User: What is the starting design, and how does it sit on its target?

Advisor: It is an antibody Fv against the K Homology domain-containing protein of Emiliania huxleyi. All structures and binding outcomes here are computed, not measured.

User: These are the sequences.

Target: PRVLKLLFPHNSCGVVMGRGGEFIRQLITATGASVRISQPSEMIVATQERVVTISGNVAAVDAAQDAIFQRM

Starting Fv: VH: QVQLVQSGAEMKKPGSSVKVSCKASGGTYRKYRTDWVRQAPGQGLEWMGGISPNYDNIKYAEKFQGRLTITADRATNTAYMELSSLRFEDTAIYYCARLDFSLRTLRFDFYWGQGTLVTVSS VL: DIVMTQSPLSLPVTPGEPASISCRSNQSLDEYNYGVVLNWYLQRPGQSPQVLIYFISKRAPGVPDRFSGSGSGTDFTLKISRVEAEDVGVYYCMQEYTMIATFGPGTKVDIK

Predicted structure:
């Protein structure tokens, strides 16, 4: 298993979620990886960043990471 | 246009194993996920497990862990399930369900096989 | 254990009238746990199941727009705006998270 934690600007988290959470749900359904985004209330205030946590097997985590970055 | 064709009906004795195949033809996507769902006579649908071979991911419902094995042969576009230590209550129609997807385009296409009746009797 | 319930379990309908089916889970599908999804399936008599709605509200390809899905948290609804004779069958909701799924018990829709 692998856990990957990424820091994303708060304003970019909409890209990870997609409209209505559509992208993140499709990503999880397709890969089987867990993808979570910290709540706005848990934002790192100094940098205005939220934590995106991806976990699962190596192939699934790598695919999820790649798909997220291709949307950026 | 993907078509899923499952192997034929099986008559099995308690304690034996059954292997059901699910072959996809006419596919338009290379990445996919296949799930196995069964339905006992007069009963509802029961999810058994699934495989996403592109990501080396296989999941089983807890009740089948230890006696269900799901595999896929990407070269022949065929998924398999094998259920061992068969019991009378394993009598059911076994369906494969396939999701073809692209993470780039977010296109999802859903397909179901015709079902395979497995009857477990003495 | 994940438990899905459906209400009603049997739904007699008259063609042309609306119909509504409820699905409830014992686990919340909260806003920040996006990976938990709710799908709807129809199994017509003698046929394999088919996907009607996935991700709560998205119609699968080829599904008529008289079918709609909604809901959040633990409570989800499938609506048929005008029932047609071909809509007879058993409707299942299904909750899924990270490729692990659980079906509801089904709602049998039949003509009065």
């Amino acid at each position: 298993p692998r856990v990957l934690k990424l820091l994303f600007p708060h304003n970019s988290c909409g890209v990870v979620m997609g409209r209505g959470g559509e992208f993140i749900r499709q990503l999880i359904t397709a890969t089987g990886a867990s993808v979570r985004i910290s709540q706005p209330s848990e934002m790192i205030v100094a940098t205005q960043e939220r934590v995106v946590t991806i976990s699962g097997n190596v192939a699934a985590v790598d695919a999820a990471q790649d798909a997220i970055f291709q949307r950026m | 246009q993907v078509q899923l064709v499952q192997s034929g009906a099986e008559m099995k004795k308690p304690g034996s194993s059954v292997k059901v195949s699910c072959k996809a033809s006419g596919g338009t996507y290379r990445k996919y996920r296949t799930d196995w769902v069964r339905q006992a006579p007069g009963q509802g649908l029961e999810w058994m497990g699934g495989i996403s071979p592109n990501y080396d991911n296989i999941k089983y419902a807890e009740k089948f862990q230890g006696r269900l094995t799901i595999t896929a042969d990407r070269a022949t576009n065929t998924a398999y399930m094998e259920l061992s230590s068969l019991r009378f209550e394993d009598t059911a129609i076994y369906y494969c369900a396939r999701l073809d997807f692209s993470l780039r385009t977010l296109r999802f296409d859903f397909y179901w096989g015709q079902g395979t009746l497995v009857t477990v009797s003495s | 254990d994940i438990v899905m319930t459906q209400s009603p379990l049997s739904l007699p309908v008259t063609p042309g009238e609306p119909a509504s089916i409820s699905c409830r889970s014992n686990q919340s599908l909260d806003e920040y746990n996006y990976g938990v999804v709710l799908n709807w399936y129809l199994q017509r008599p003698g046929q394999s199941p088919q996907v009607l709605i996935y991700f709560i509200s998205k119609r699968a390809p080829g599904v008529p727009d008289r079918f709609s899905g909604s809901g959040s948290g633990t409570d989800f609804t499938l609506k048929i705006s005008r029932v047609e004779a071909e809509d007879v069958g058993v409707y299942y909701c299904m909750q899924e998270y990270t490729m692990i799924a659980t079906f509801g018990p089904g709602t049998k829709v039949d003509i009065k």

Which parts meet?

Advisor: Numbering is sequential along each chain; H: and L: mark heavy and light residues, and target residues have no prefix. CDR-H3 lies along the helix carrying F23, Q26 and A30, while CDR-H1 and CDR-H2 hydrogen-bond to the backbone at T29 to T31. The light chain covers M17, I24, R25 and S34, with a salt bridge from L:K58 to E22. This is our first template, the best design so far, against which mutations are compared.

User: Does H:F101V make it a weaker binder?

Advisor: Yes, much weaker, by prediction. The CDR-H3 phenylalanine rests against A30, and with valine no reliable pose emerges. The large ring probably fills space that valine cannot.

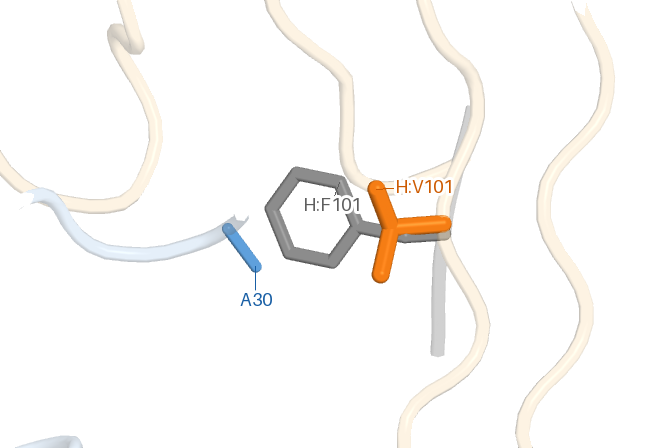
H:F101V beside A30, with the old side chain gray, the new one orange and target residues blue. The close-ups each come from a single predicted structure, whose polar contacts are dashed; the text follows the consensus of the predictions, so the two can differ.

User: Should I prioritize L:T98I?

Advisor: There is no particular reason to; predicted binding is about the same. In CDR-L3, isoleucine keeps threonine's contact with S34 and adds G32, but L:Y97 loses its hydrogen bond to S34, perhaps cancelling any gain.

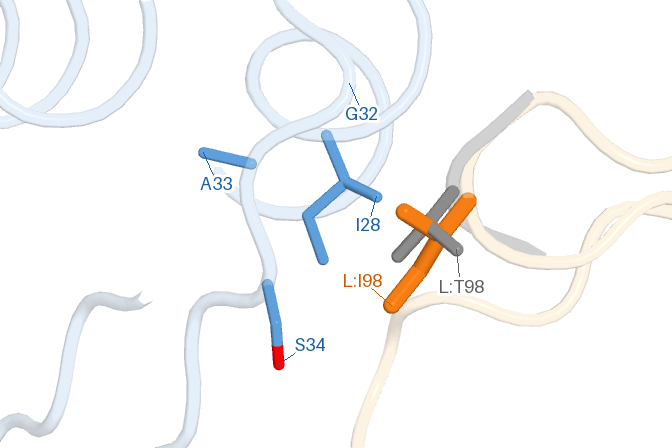
L:T98I with G32, A33 and S34.

User: Is the H:Y55V variant predicted to bind more strongly?

Advisor: No, more weakly. This CDR-H2 tyrosine spans A30, T31 and A63. Valine trades A30 for A60, and the backbone hydrogen bond to N57 disappears. It may be too short for this patch.

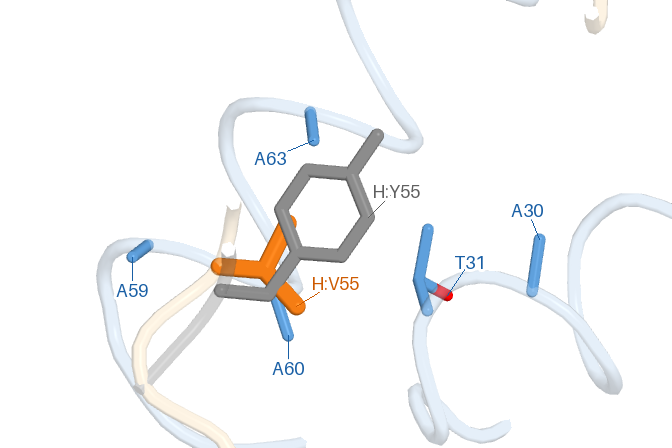
H:Y55V with A30, T31, A60 and A63.

User: Does H:R33E weaken binding?

Advisor: Yes, the predicted drop is large, and the pose becomes uncertain. The CDR-H1 arginine donates a hydrogen bond to the T29 backbone, which a negatively charged glutamate cannot do.

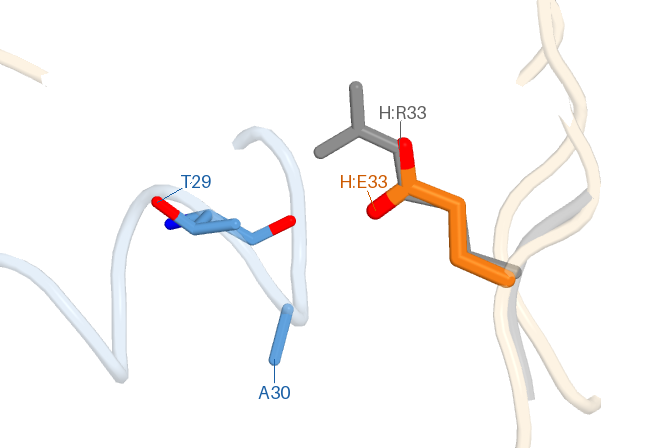
H:R33E, overlaid on the template's pose, near T29 and A30.

User: Should I prioritize H:F108M?

Advisor: Yes, predicted binding rises, and this becomes the template. In CDR-H3, phenylalanine touches Q26 and T29, methionine only Q26. The contacts don't explain the gain, though a flexible chain may fit more easily against the helix.

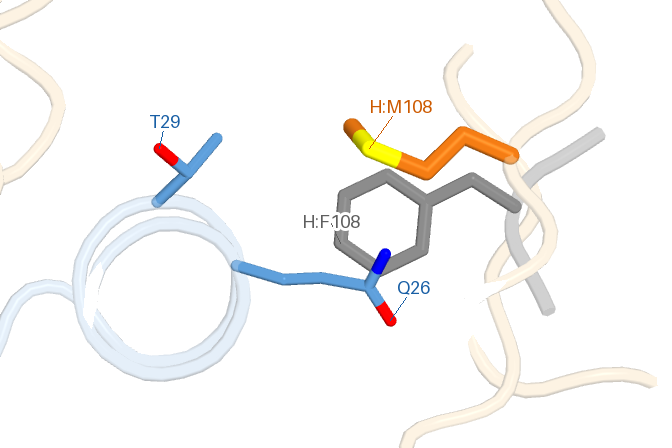
H:F108M with Q26 and T29.

User: Is L:V37K expected to bind more strongly?

Advisor: No, it appears weaker. The CDR-L1 valine sits against R25, whereas lysine contacts T29 instead. A positive charge near that arginine is plausibly unwelcome.

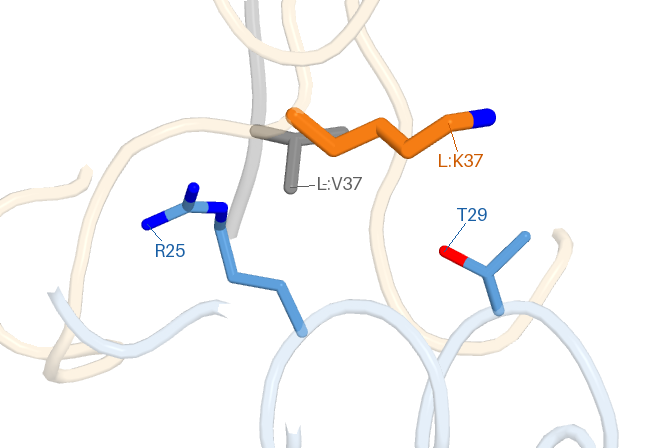
L:V37K with R25 and T29.

User: Does H:Y55T make a weaker binder?

Advisor: Yes, it is predicted to. Threonine hydrogen-bonds to the T31 backbone and touches A59 and A60, but gives up A30 and A63, while H:D56 loses A59. As with valine, a short side chain seems to serve this alanine-rich surface poorly.

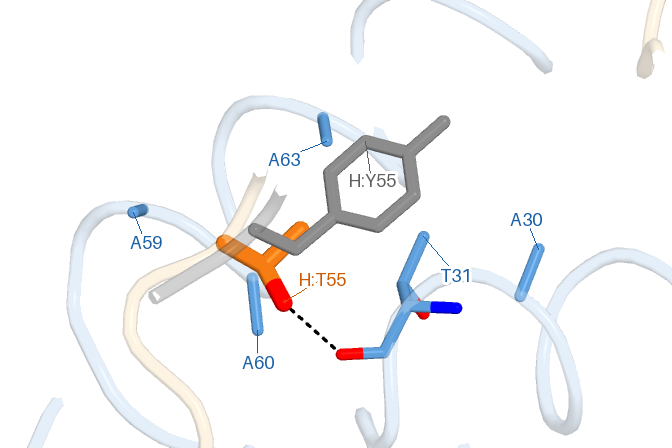
H:Y55T with A30, T31, A59, A60 and A63.

User: Is L:Y34L worth prioritizing?

Advisor: Not particularly; modelled binding is essentially unchanged. Leucine in CDR-L1 touches M17, I24 and I37 just as tyrosine does, suggesting that this hydrophobic patch needs no hydroxyl or ring from this position.

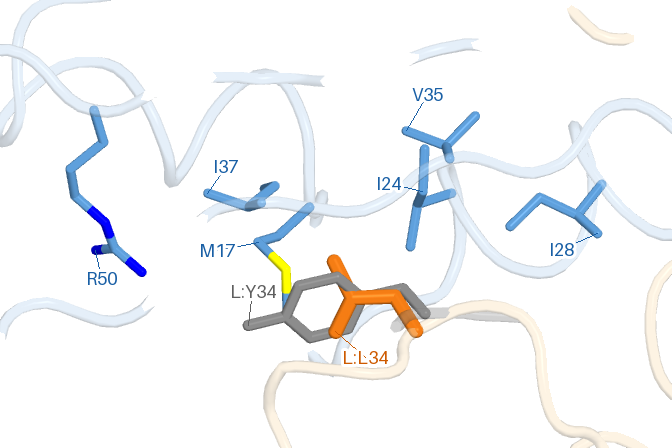
L:Y34L with M17, I24 and I37.

User: Is H:L106T+L:N33Y+L:F55W predicted to bind more strongly?

Advisor: No, more weakly. H:T106 keeps E22 but loses leucine's contacts with F23 and Q26, including a backbone hydrogen bond. L:N33 only grazes S34 and V35, and tyrosine finds no lasting partner. L:W55 adds E22 to R25 and Q26, while L:V37 loses R25. No single mutation can be blamed.

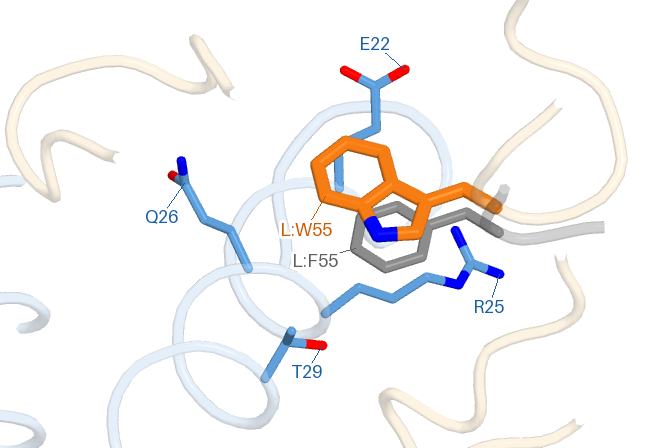
L:F55W with E22, R25, Q26 and T29.

User: Does H:R33K weaken binding?

Advisor: Yes, in the prediction. Lysine keeps the charge and touches T29, but the hydrogen bond to its backbone is gone. Together with the glutamate result, this suggests that arginine's reach and hydrogen-bonding geometry matter beyond charge alone.

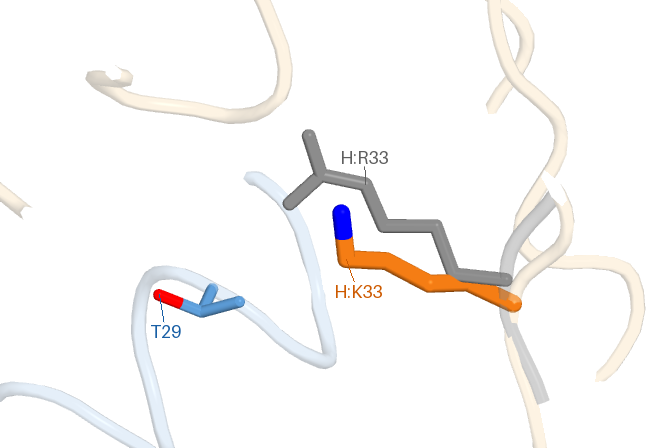
H:R33K beside T29.

User: Should I prioritize H:S52I?

Advisor: Yes, computed binding improves, and it joins H:F108M in the template. CDR-H2 exchanges serine's hydrogen bond to the A30 backbone for isoleucine's packing against T31. H:Y55 gains A59 as H:D56 loses it, and H:L103 reaches A67. Nonpolar bulk may seat the heavy chain better.

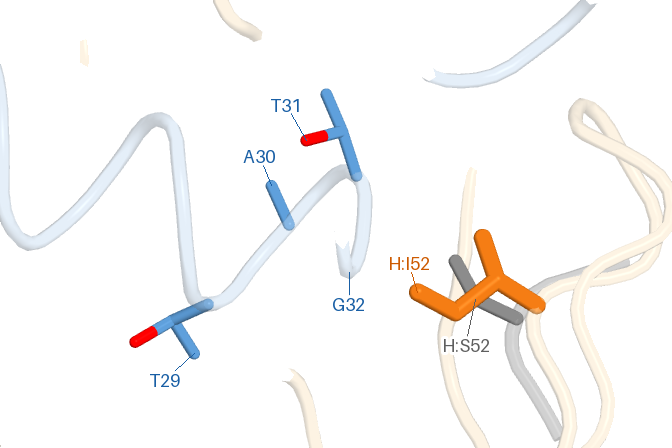
H:S52I with A30, T31 and G32.

User: On this template, is L:T98I predicted to bind more strongly?

Advisor: No, it again appears comparable. Isoleucine touches S34 as threonine does, L:Y34 picks up G21, and L:Y97 again loses its hydrogen bond to S34.

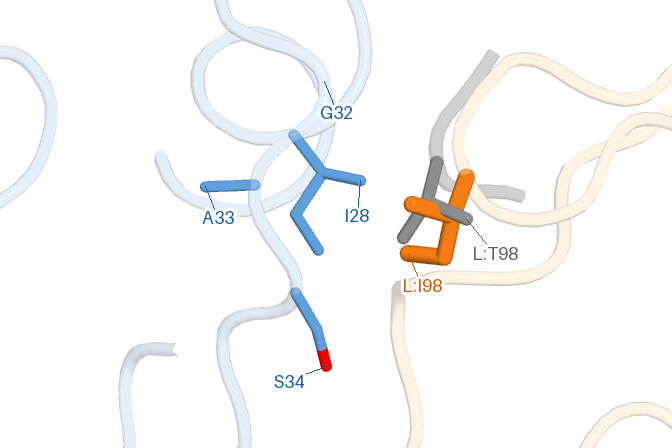
L:T98I with G32, A33 and S34.

User: Does H:I52L make a weaker binder?

Advisor: Yes, predicted binding falls, although leucine touches A30 as well as T31. The two side chains are isomers, so shape is the likely reason: isoleucine branches closer to the backbone.

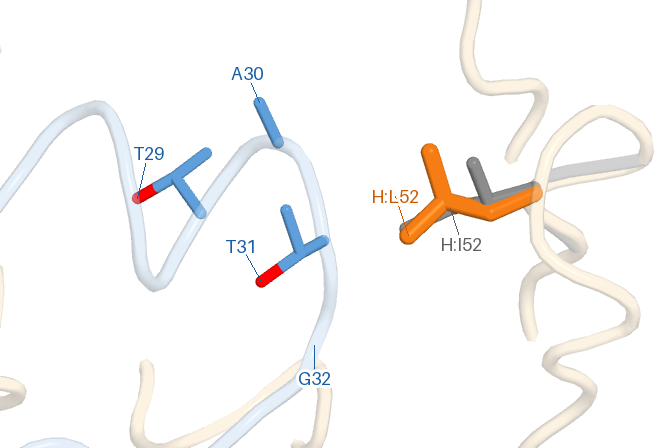
H:I52L with A30 and T31.

User: Should I prioritize H:L106Y?

Advisor: Nothing argues for it; expected binding stays about level. Tyrosine keeps leucine's contacts with F23 and Q26 and hydrogen-bonds to R71 and, through the backbone, to Q26. H:R107 loses its own backbone bond to Q26, possibly offsetting these additions.

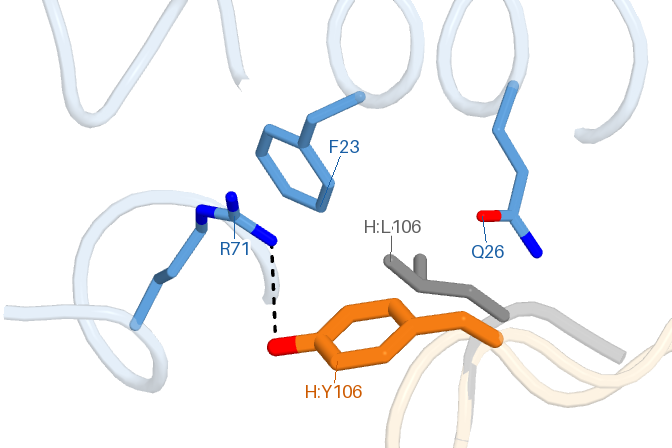
H:L106Y with F23, Q26 and R71.

User: Is H:L103Y+L:F55I+L:Y97L predicted to bind more strongly?

Advisor: No, far more weakly, with no dependable pose. In the template, H:L103 meets L27 and A67, L:F55 lies against R25 and Q26, and L:Y97 hydrogen-bonds to S34. Crowding at the first site or losing either light-chain ring could contribute, but the effects can't be separated.

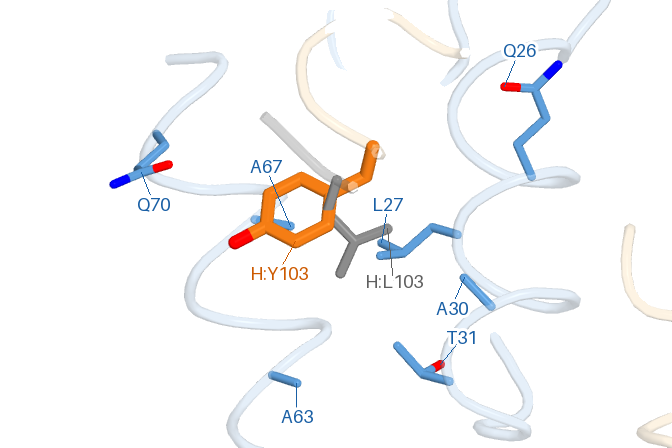
H:L103Y with L27, A30 and A67.

User: Does H:Y55L weaken binding?

Advisor: No, the prediction is about the same. Leucine loses A30 but retains T31, A59, A63 and the backbone bond to N57. Elsewhere, H:S102 loses its backbone bond to Q26 and H:L103 loses A67. Leucine may have the reach that valine and threonine lack, though those are judged on earlier templates.

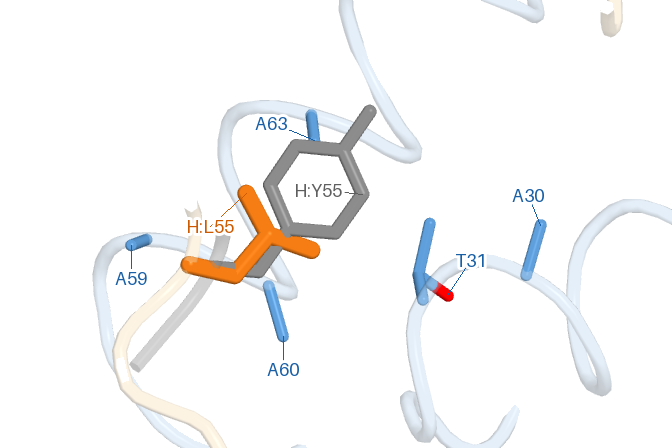
H:Y55L with A30, T31, A59 and A63.

User: Should I prioritize H:N57H?

Advisor: No, predicted binding falls sharply. Histidine keeps this CDR-H2 asparagine's hydrogen bond to the T31 backbone and adds contact with G32, so the contacts don't account for the loss. The ring may be too bulky here.

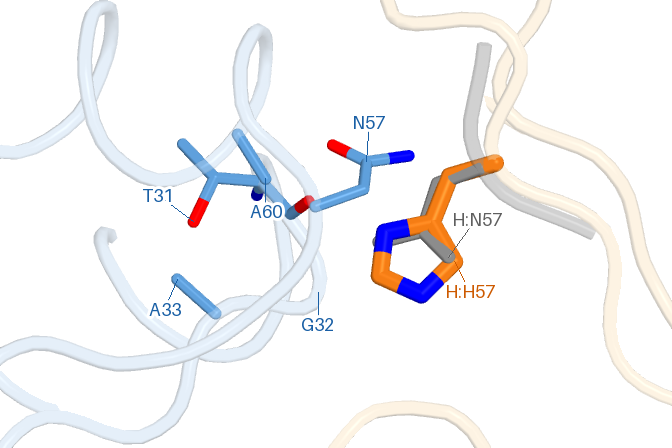
H:N57H with T31, G32 and A33.

User: Is H:T34V+L:N33D+L:G35F predicted to bind more strongly?

Advisor: Yes, it appears stronger and becomes the template. Neither H:T34 nor valine makes steady target contact. L:D33 touches I37 where asparagine touches R36. L:G35 only skims R25 and I28, whereas phenylalanine covers M17, I24, R25 and I37, taking M17 over from L:Y34. Covering that hydrophobic patch is a plausible cause, but no mutation is isolated.

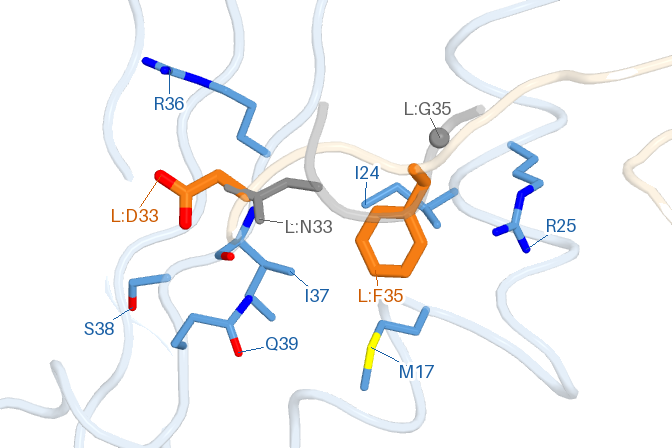
L:N33D and L:G35F with M17, I24, R25, R36 and I37.

User: Which design is best overall?

Advisor: That last one, H:T34V+H:S52I+H:F108M+L:N33D+L:G35F relative to the start. Its predicted binding is far better than the starting design's, and its interface is modelled with confidence.

Final Fv: VH: QVQLVQSGAEMKKPGSSVKVSCKASGGTYRKYRVDWVRQAPGQGLEWMGGIIPNYDNIKYAEKFQGRLTITADRATNTAYMELSSLRFEDTAIYYCARLDFSLRTLRMDFYWGQGTLVTVSS VL: DIVMTQSPLSLPVTPGEPASISCRSNQSLDEYDYFVVLNWYLQRPGQSPQVLIYFISKRAPGVPDRFSGSGSGTDFTLKISRVEAEDVGVYYCMQEYTMIATFGPGTKVDIK

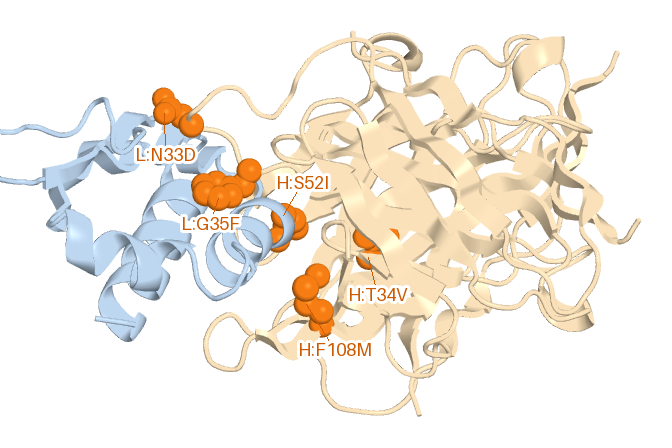
The final complex, with the target pale blue, the binder pale orange and side chains that differ from the start as orange spheres.

User: What does this target want from a binder?

Advisor: The predictions favor a close fit around the helix end at T29 to T31: arginine at H:33 and asparagine at H:57 bonding to the backbone, phenylalanine at H:101 against A30, and isoleucine at H:52 against T31. H:55 suits tyrosine or leucine beside A59 and A63. Along F23 and Q26, they favor methionine at H:108 and accept leucine or tyrosine at H:106.

On the light chain, they favor valine at L:37 beside R25 and hydrophobic cover for M17, I24 and I37. L:F35 supplies that cover, although its support comes only from a combined change.

They disfavor lysine or glutamate at H:33, leucine at H:52, short side chains at H:55, histidine at H:57, valine at H:101 and lysine at L:37. An added contact or hydrogen bond does not by itself mean stronger predicted binding.